# Tuning a helical minibinder against an Arm DNA-binding domain

Target, from an Arm DNA-binding domain-containing protein of Bacteroidota: MKTQNCTFGVIFYLKKQKTTAEGKAPIYARVTADGKCTEISVKRSVAVSGWDAKKGLAKGSCEETAGLNRFLARFKAKIIAPTKNWYCREVR

Starting design, a 75-residue minibinder: QRERERERERRLKRRFLRSAIAFFRELLEQGNESVADAMNLFWALESKDPRAARRFAALKTPREKLRAMERALAQ

In silico complex, binder last:
């Protein structure tokens, strides 16, 4: 098992228990490091039917979906590379 | 070679702190108050000192935590 070496990740998911009558659920980021995890609201919602849970992004190619997916990509990119570089520096 | 390695480590640490500060500052400006636990986790990655991690976690607000991160970068 190699998950203890340099494990740092960010994934996006929906909190489906907070789904509205219109079928939208808020998006959260799950941040994992060193076997611990936490979550951050990204302050965005999306229709549950329009979410690709395997990829952690919205389905489709319309302008609204593309904009949301660009936002999620920026959210993840701002922190993941510098954090992984710092966190993993001692392993190798 | 050891001096080069320490210099690289300092650069990586500063980039990490700079990125973390910018990330959390933006979230707080958006009114996202759910970030405290994530800030604690990121700080623990930075310091590796259990006492420092406990002191940081004991700060009452995300804004206080952000200021502590900014002070660390300024050193």
């Amino acid at each position: 098992m190699k998950t203890q070496n340099c494990t740092f990740g960010v994934i996006f998911y929906l909190k489906k228990q907070k789904t509205t009558a219109e079928g939208k659920a808020p998006i959260y980021a799950r941040v994992t490091a060193d076997g611990k995890c936490t979550e951050i609201s990204v302050k965005r919602s999306v229709a549950v039917s329009g979410w690709d849970a395997k990829k952690g992004l919205a389905k489709g190619s319309c302008e609204e979906t593309a904009g949301l997916n660009r936002f999620l990509a920026r959210f993840k990119a701002k922190i993941i590379a510098p954090t992984k570089n710092w966190y993993c520096r001692e392993v190798r | 070679q050891r001096e080069r390695e320490r210099e690289r480590e300092r650069r990586l640490k500063r980039r990490f702190l700079r990125s973390a500060i910018a990330f959390f500052r933006e979230l707080l400006e958006q009114g996202n108050e759910s970030v405290a636990d994530a800030m604690n986790l990121f700080w623990a990655l930075e310091s590796k000192d259990p006492r420092a991690a406990r002191r940081f976690a004991a700060l009452k607000t995300p804004r206080e935590k952000l200021r502590a991160m900014e002070r660390a970068l300024a050193q």

The site spans a helical stretch of the target, from F75 to R89, and the strands beside it. Binder helix 1 follows that stretch, with F23 against target I40, F75 and I79, F16 against T83 and W86, and E9 and E26 forming salt bridges to R89 and K78. A short binder loop hydrogen-bonds to the backbone of target S41. Helix 2 then lays L41, F42 and L45 over a patch that includes target F8, V31, A33 and Y87.

All structures and binding outcomes here come from computation, not experiment. Each mutant is built on the current lead and compared with it, and changes always refer to binder positions.

## The loop and the flanking helices

Carrying N32S, the binder is predicted to bind less well than the starting design. N32 sits in the loop, where it hydrogen-bonds to the backbone of target S41 and rests against target K43. Serine hardly reaches either. It is still polar, but probably too short to do the amide's job.

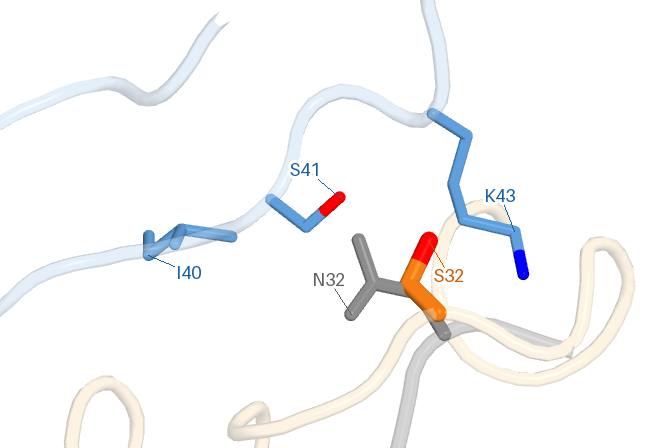
N32S beside target I40, S41 and K43, with the old side chain in gray, the new one in orange and target residues in blue. In every panel, a dashed line is a polar contact in that particular model; the discussion ignores those that don't recur across predictions.

The modelled interaction between the target and the K13M+S19Y mutant suffers. In helix 1, K13 lies against target W86 and S19 against P82. The mutant has no reliable docked structure, so its contacts are unknown. Tyrosine could crowd the space serine occupied, but the two changes can't be separated.

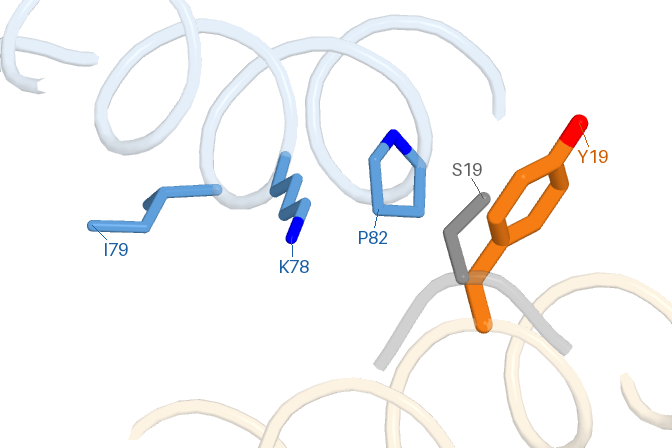
S19Y near target K78, I79 and P82.

The predicted consequence of K13Y+N32V+E46L is weakened binding. Y13 keeps the contact with target W86, which position 46 only grazes either way. V32 still leans on target K43, but its side chain cannot hydrogen-bond to S41. Losing that bond is a plausible cost, as with N32S, and a new contact between binder L27 and target I40 doesn't rescue the mutant.

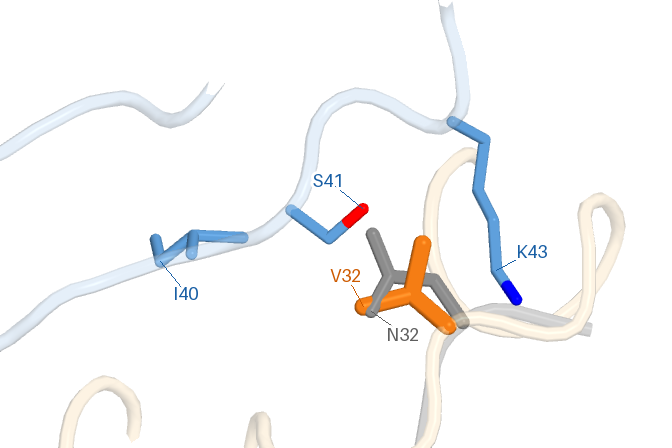
N32V next to target I40, S41 and K43.

## Helix 2 and the W86 end of helix 1

Computed binding with W43F+A44H improves. Position 43 has no lasting target contact with either ring. At 44, also in helix 2, alanine makes none, whereas histidine hydrogen-bonds to target D34 and lies against K36. Binder F23 also picks up target K78. The histidine's added reach is the likelier explanation, though it isn't tested alone here. This mutant becomes the current lead.

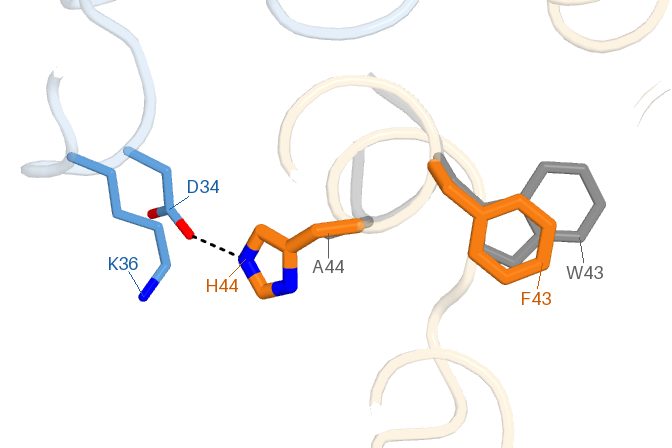
A44H and W43F, shown with target D34 and K36.

Carrying E9Q+L12W+L41I, the binder is expected to be weaker than the current lead. Neutral Q9 gives up the salt bridge to target R89 and the contact with W86. W12 now lies on W86, but binder K13 and F16 come off it, as if the large ring displaced them. I41 trades target A33 for T38, and H44 loses its bond to target D34. Any of these could contribute.

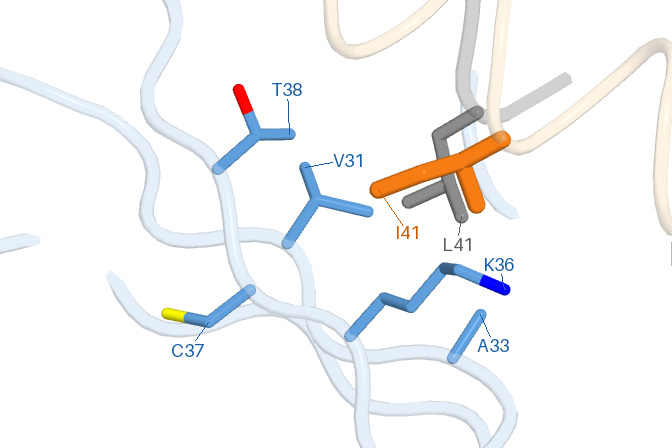
L41I among target V31, A33, K36, C37 and T38.

The interaction between the target and the K13R mutant is predicted to benefit. Both side chains lie against target W86, so the partner is the same. Arginine's flat guanidinium group often stacks well on tryptophan, which may be the difference. Binder L12 also settles onto W86, and binder E26 gains a salt bridge to target R74. K13R joins the current lead.

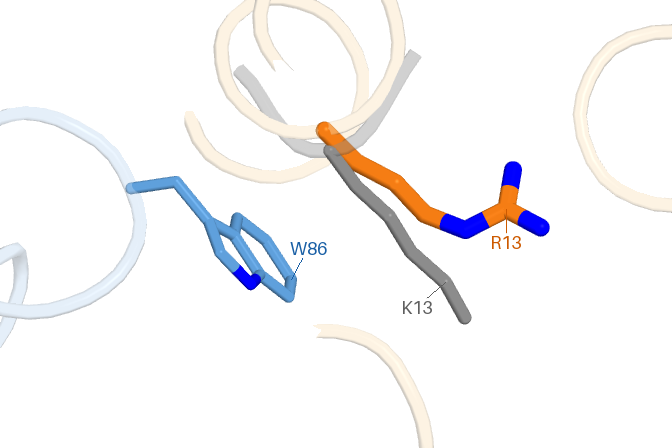
K13R against target W86.

## The central hydrophobic patch and its rim

For L12V+L41I+F42R, the computed consequence is greatly weakened binding. In the current lead, L12 touches target N85 and W86, L41 touches A33 and K36, and F42 touches F8 and I79. No dependable placement emerges for the mutant. Putting a charge where a phenyl ring meets hydrophobic side chains is the obvious suspect, though both leucines are also replaced by β-branched residues, which suit helices less well.

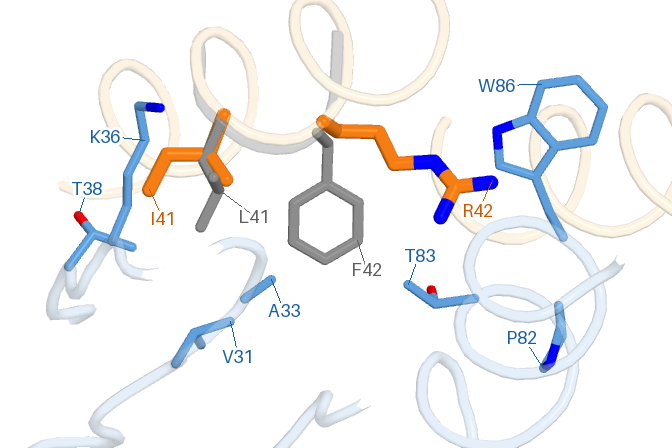
L41I and F42R laid onto the earlier design's pose, with target V31, A33, K36, T38, P82, T83 and W86.

Binding with F23L+H44R worsens in the prediction. F23 spans target I40, F75, K78 and I79, while the smaller leucine keeps only I79. R44 stays against target K36 but makes no bond to D34, despite the complementary charge. The salt bridges from binder E9 to target R89 and from binder E26 to target R74 go too. The lost coverage at 23 looks costly, although the changes are confounded.

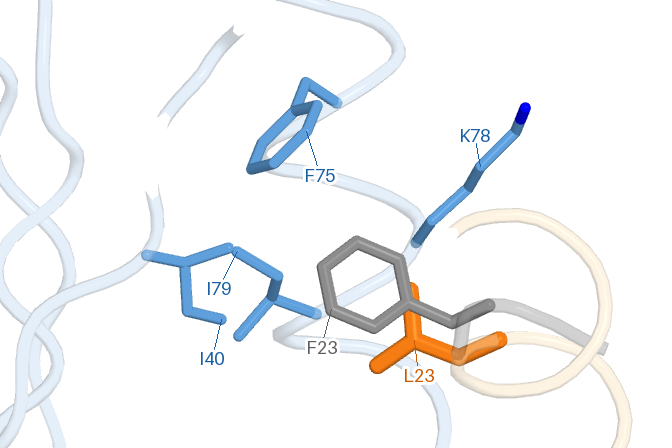
F23L facing target I40, F75, K78 and I79.

With E9A+F24Y+K48M, the binder is predicted to fall far behind the current lead. Alanine cannot reproduce the salt bridge from E9 to target R89. F24 only brushes target I40, and replacing loop residue K48 removes a positive charge near R89, which on its own might seem helpful. The model can't place this mutant with confidence, and the old contacts don't explain so large a drop.

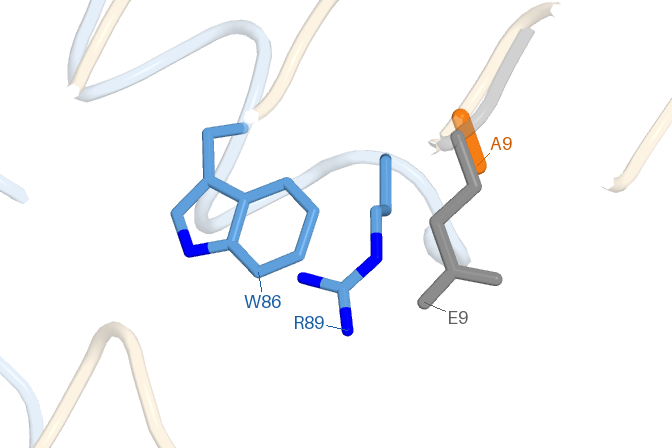
E9A laid onto the earlier design's pose, beside target W86 and R89.

The computed interaction between the target and the H44S mutant suffers. Serine loses both target D34 and K36, leaving the position out of contact, as it was with alanine. Binder S34 also loses its bond to the backbone of target S41. Since this is a single change, it is good evidence that position 44 matters, probably because a short side chain can't reach across.

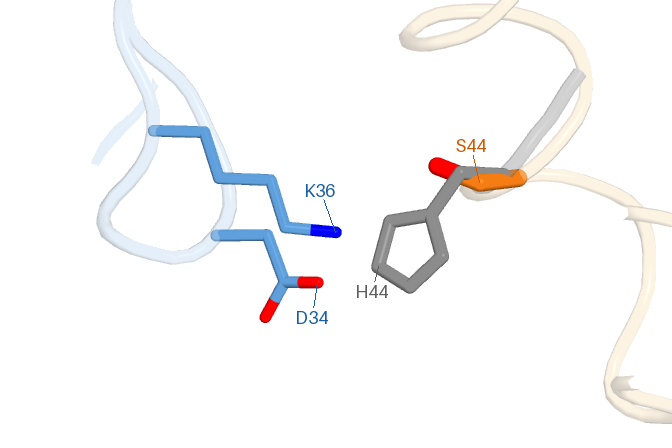
H44S opposite target D34 and K36.

The expected consequence of L12E+F23L+E26S is weaker binding. E12 leaves target N85 and W86 for a salt bridge with R89, but binder E9 loses its own, so the bridge merely changes hands. L23 now scarcely meets target I79, and S26 can't maintain the bridges to R74 and K78. This end of helix 1 gives up both hydrophobic and charged contacts, which likely explains the result.

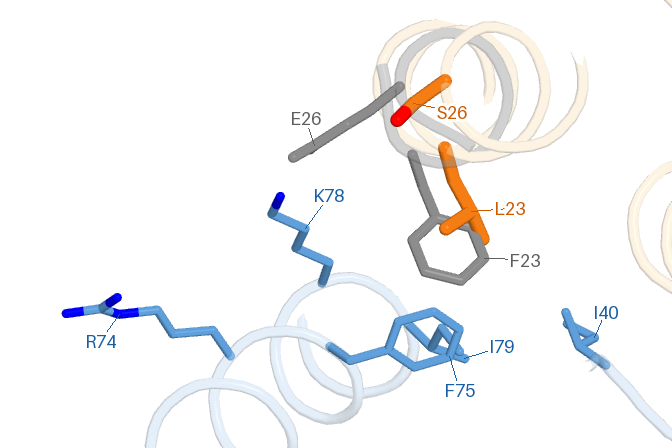
F23L and E26S with target I40, R74, F75, K78 and I79.

Modelled binding with L12E+H44N worsens. This time E12 forms no salt bridge and only skims target N85 and W86, where leucine sat snugly. N44 makes no bond to target D34 and hardly touches K36. Both positions lose packing, and being able to hydrogen-bond doesn't appear to be enough at 44.

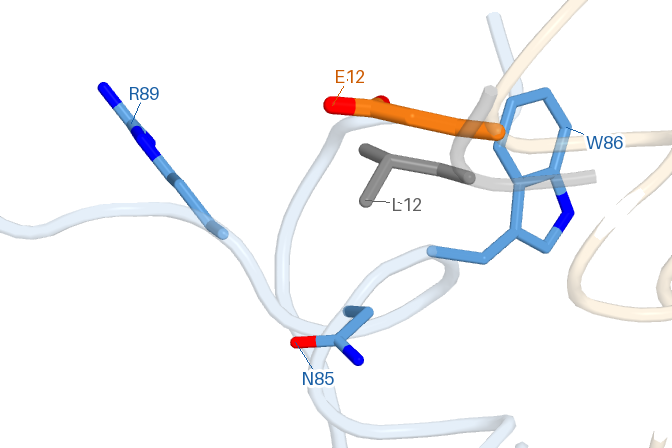
L12E near target N85, W86 and R89.

Carrying R8K+L12R+F23Y, the binder is severely impaired in predicted binding. R8 is only marginally in touch with target R89, but L12 and F23 both pack against the target. The mutant's docking is too uncertain to read. Arginine at 12 might be repelled by target R89, and tyrosine at 23 might bury a hydroxyl among I40, F75 and I79, but neither idea is tested separately.

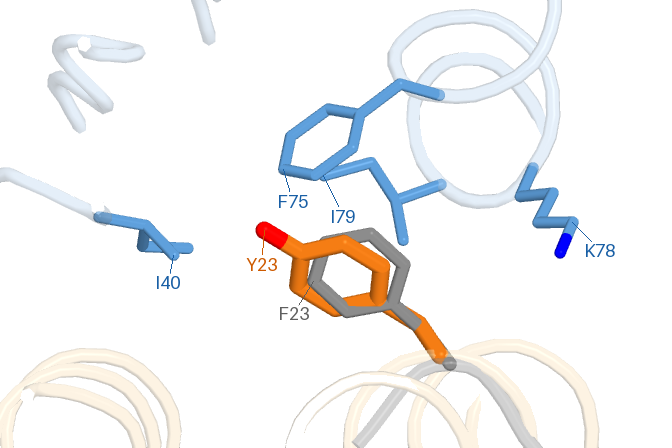
F23Y laid onto the earlier design's pose, among target I40, F75, K78 and I79.

The interaction between the target and the E26R+L41M+E46P mutant is expected to suffer. R26 replaces the salt bridges to target R74 and K78 with a like charge next to K78. M41 reaches further than leucine, adding target V31, C37 and T38, and P46 touches W86. However, proline tends to disrupt helices, and nearby H44 loses target D34 and K36. A broader footprint at one position doesn't guarantee a better design.

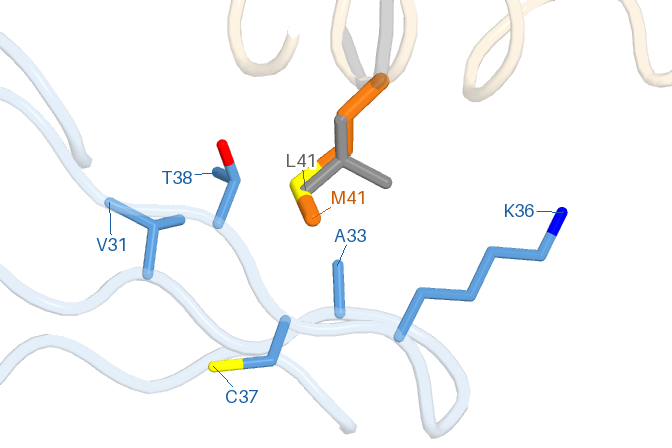
L41M against target V31, A33, K36, C37 and T38.

## Positions facing target K36, P82 and F75

The predicted consequence of Q1S+H44L is essentially preserved binding, and the current lead stays. Position 1 is out of contact before and after. L44 can't hydrogen-bond to target D34, but it still lies along K36. That suggests the hydrogen bond is dispensable if the side chain packs well on the lysine's aliphatic stem. Alanine, serine and asparagine hardly do so, if at all, and arginine, which does, appears only alongside F23L.

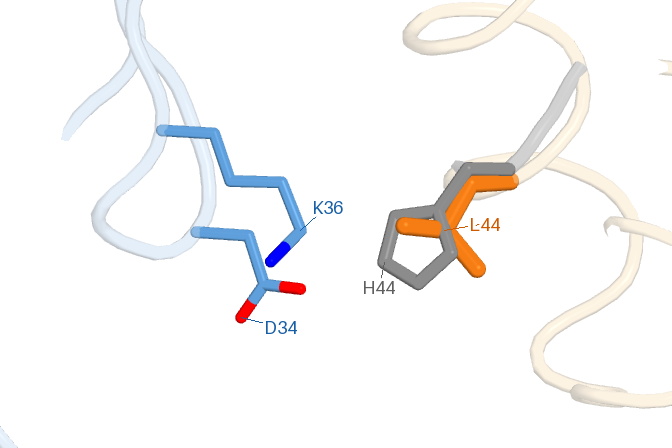
H44L beside target D34 and K36.

Computed binding with Q1S+S19E+H44L worsens. S19E is the only difference from the previous mutant, so it is the likely cause. In the current lead, S19 hydrogen-bonds to the backbone of target K78 and touches P82, and glutamate keeps only P82. Binder L12 also loses target N85, and binder E26 its bridge to target R74.

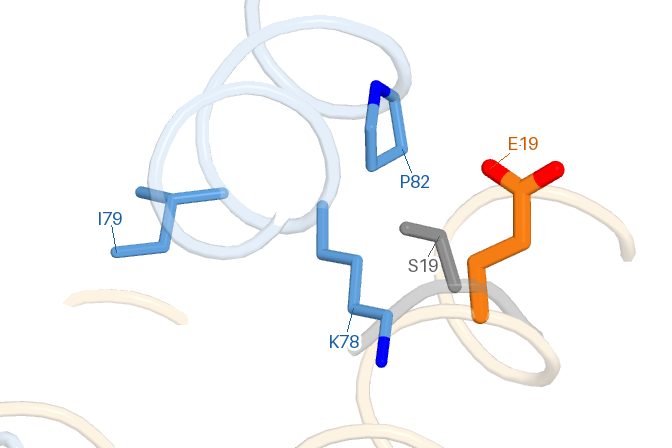
S19E near target K78, I79 and P82.

Carrying R15E+S19K+D37G, the binder is predicted to bind better than the current lead, and replaces it. E15 loses a faint contact with target P82, and position 37 still only brushes target T38. K19 lies on P82 without the bond to K78, so losing that bond can't by itself explain S19E.

Binder A20 and F42 gain target P82, and L45 gains F8, while the salt bridges from binder E9 to target R89 and from binder E26 to target R74 disappear. A slight reseating that favors hydrophobic packing may be responsible, but no one change can take the credit.

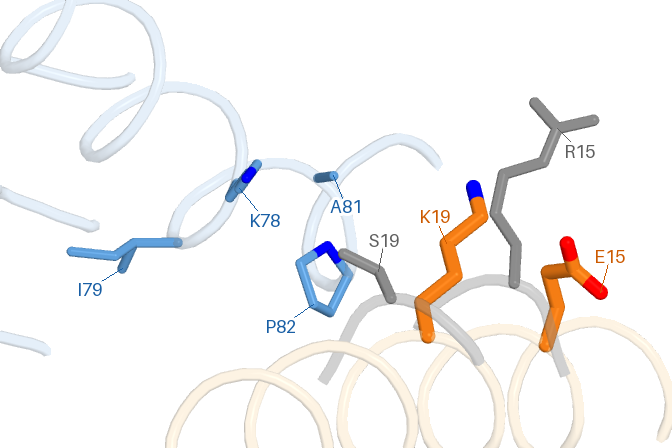
S19K and R15E with target K78, I79, A81 and P82.

The modelled interaction between the target and the L27M+E46A+A74Q mutant benefits. M27, in helix 1, rests on target F75 as leucine did. Position 46 remains at the fringe of target W86, and 74, in helix 4, stays out of contact. Binder E26 now packs against target K78, while A20 slips off P82. Flexible methionine may fit the aromatic ring better, but the contacts don't clearly explain the gain. All these changes enter the current lead.

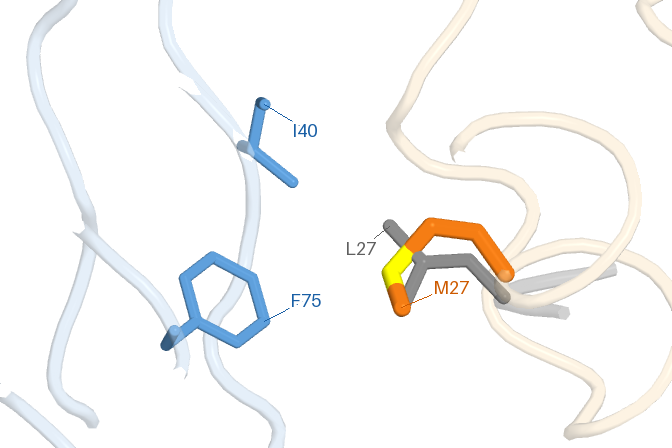
L27M next to target I40 and F75.

For A20V+F42E+L45V, the predicted consequence is much weaker binding. V20 makes only a glancing contact with target T83. E42 hydrogen-bonds to T83 but abandons F8 and P82. The shorter V45 keeps target Y87 and forms a backbone hydrogen bond to W86, yet loses F8 and A33. New polar contacts apparently can't make up for uncovering the hydrophobic patch around F8.

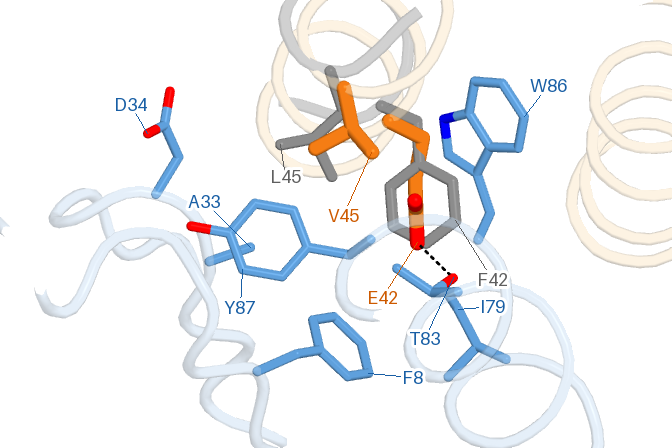
L45V and F42E with target F8, A33, D34, I79, T83, W86 and Y87.

## The interface as a whole

The best design overall carries K13R+R15E+S19K+L27M+D37G+W43F+A44H+E46A+A74Q. It is predicted to bind far better than the starting design, and its interface is modelled with confidence.

Final design: QRERERERERRLRREFLRKAIAFFREMLEQGNESVAGAMNLFFHLASKDPRAARRFAALKTPREKLRAMERALQQ

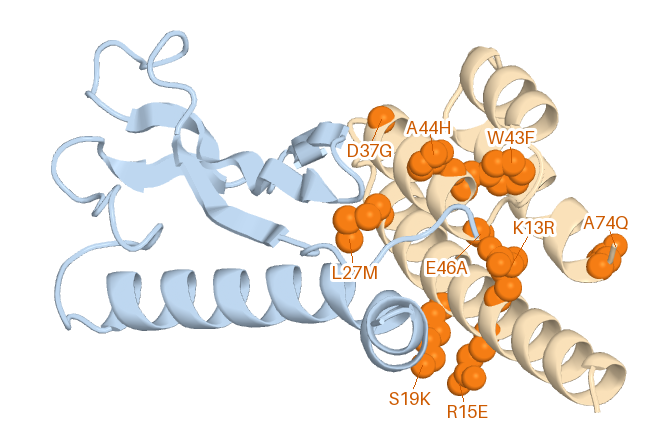
The final complex, with the target in pale blue, the binder in pale orange and the side chains that differ from the start as orange spheres.

The predictions favor a hydrophobic center: binder F23 over target I40, K78 and I79, F42 over F8 and P82, and L45 over F8, A33 and Y87. Binder L41 on target A33, K36 and T38, and M27 on F75, extend it. Around target W86 they favor binder L12 and R13 alongside F16, which is never varied.

At the rim, the predictions favor asparagine at binder 32, which bonds to the backbone of target S41 together with binder S34, and glutamate at 26, opposite target K78. Position 44 does best with a side chain that packs on target K36, such as histidine or leucine. Lysine at 19 is accepted against target P82 in combination with other changes. The salt bridge from binder E9 to target R89 is absent from the final design, so it seems optional.

The clearest things to avoid are serine at 32 or 44 and glutamate at 19. Mutants with a charge at 12 or 42, leucine or tyrosine at 23, valine at 45, arginine at 26 or proline at 46 also have poorer predicted binding, though those changes all come with others.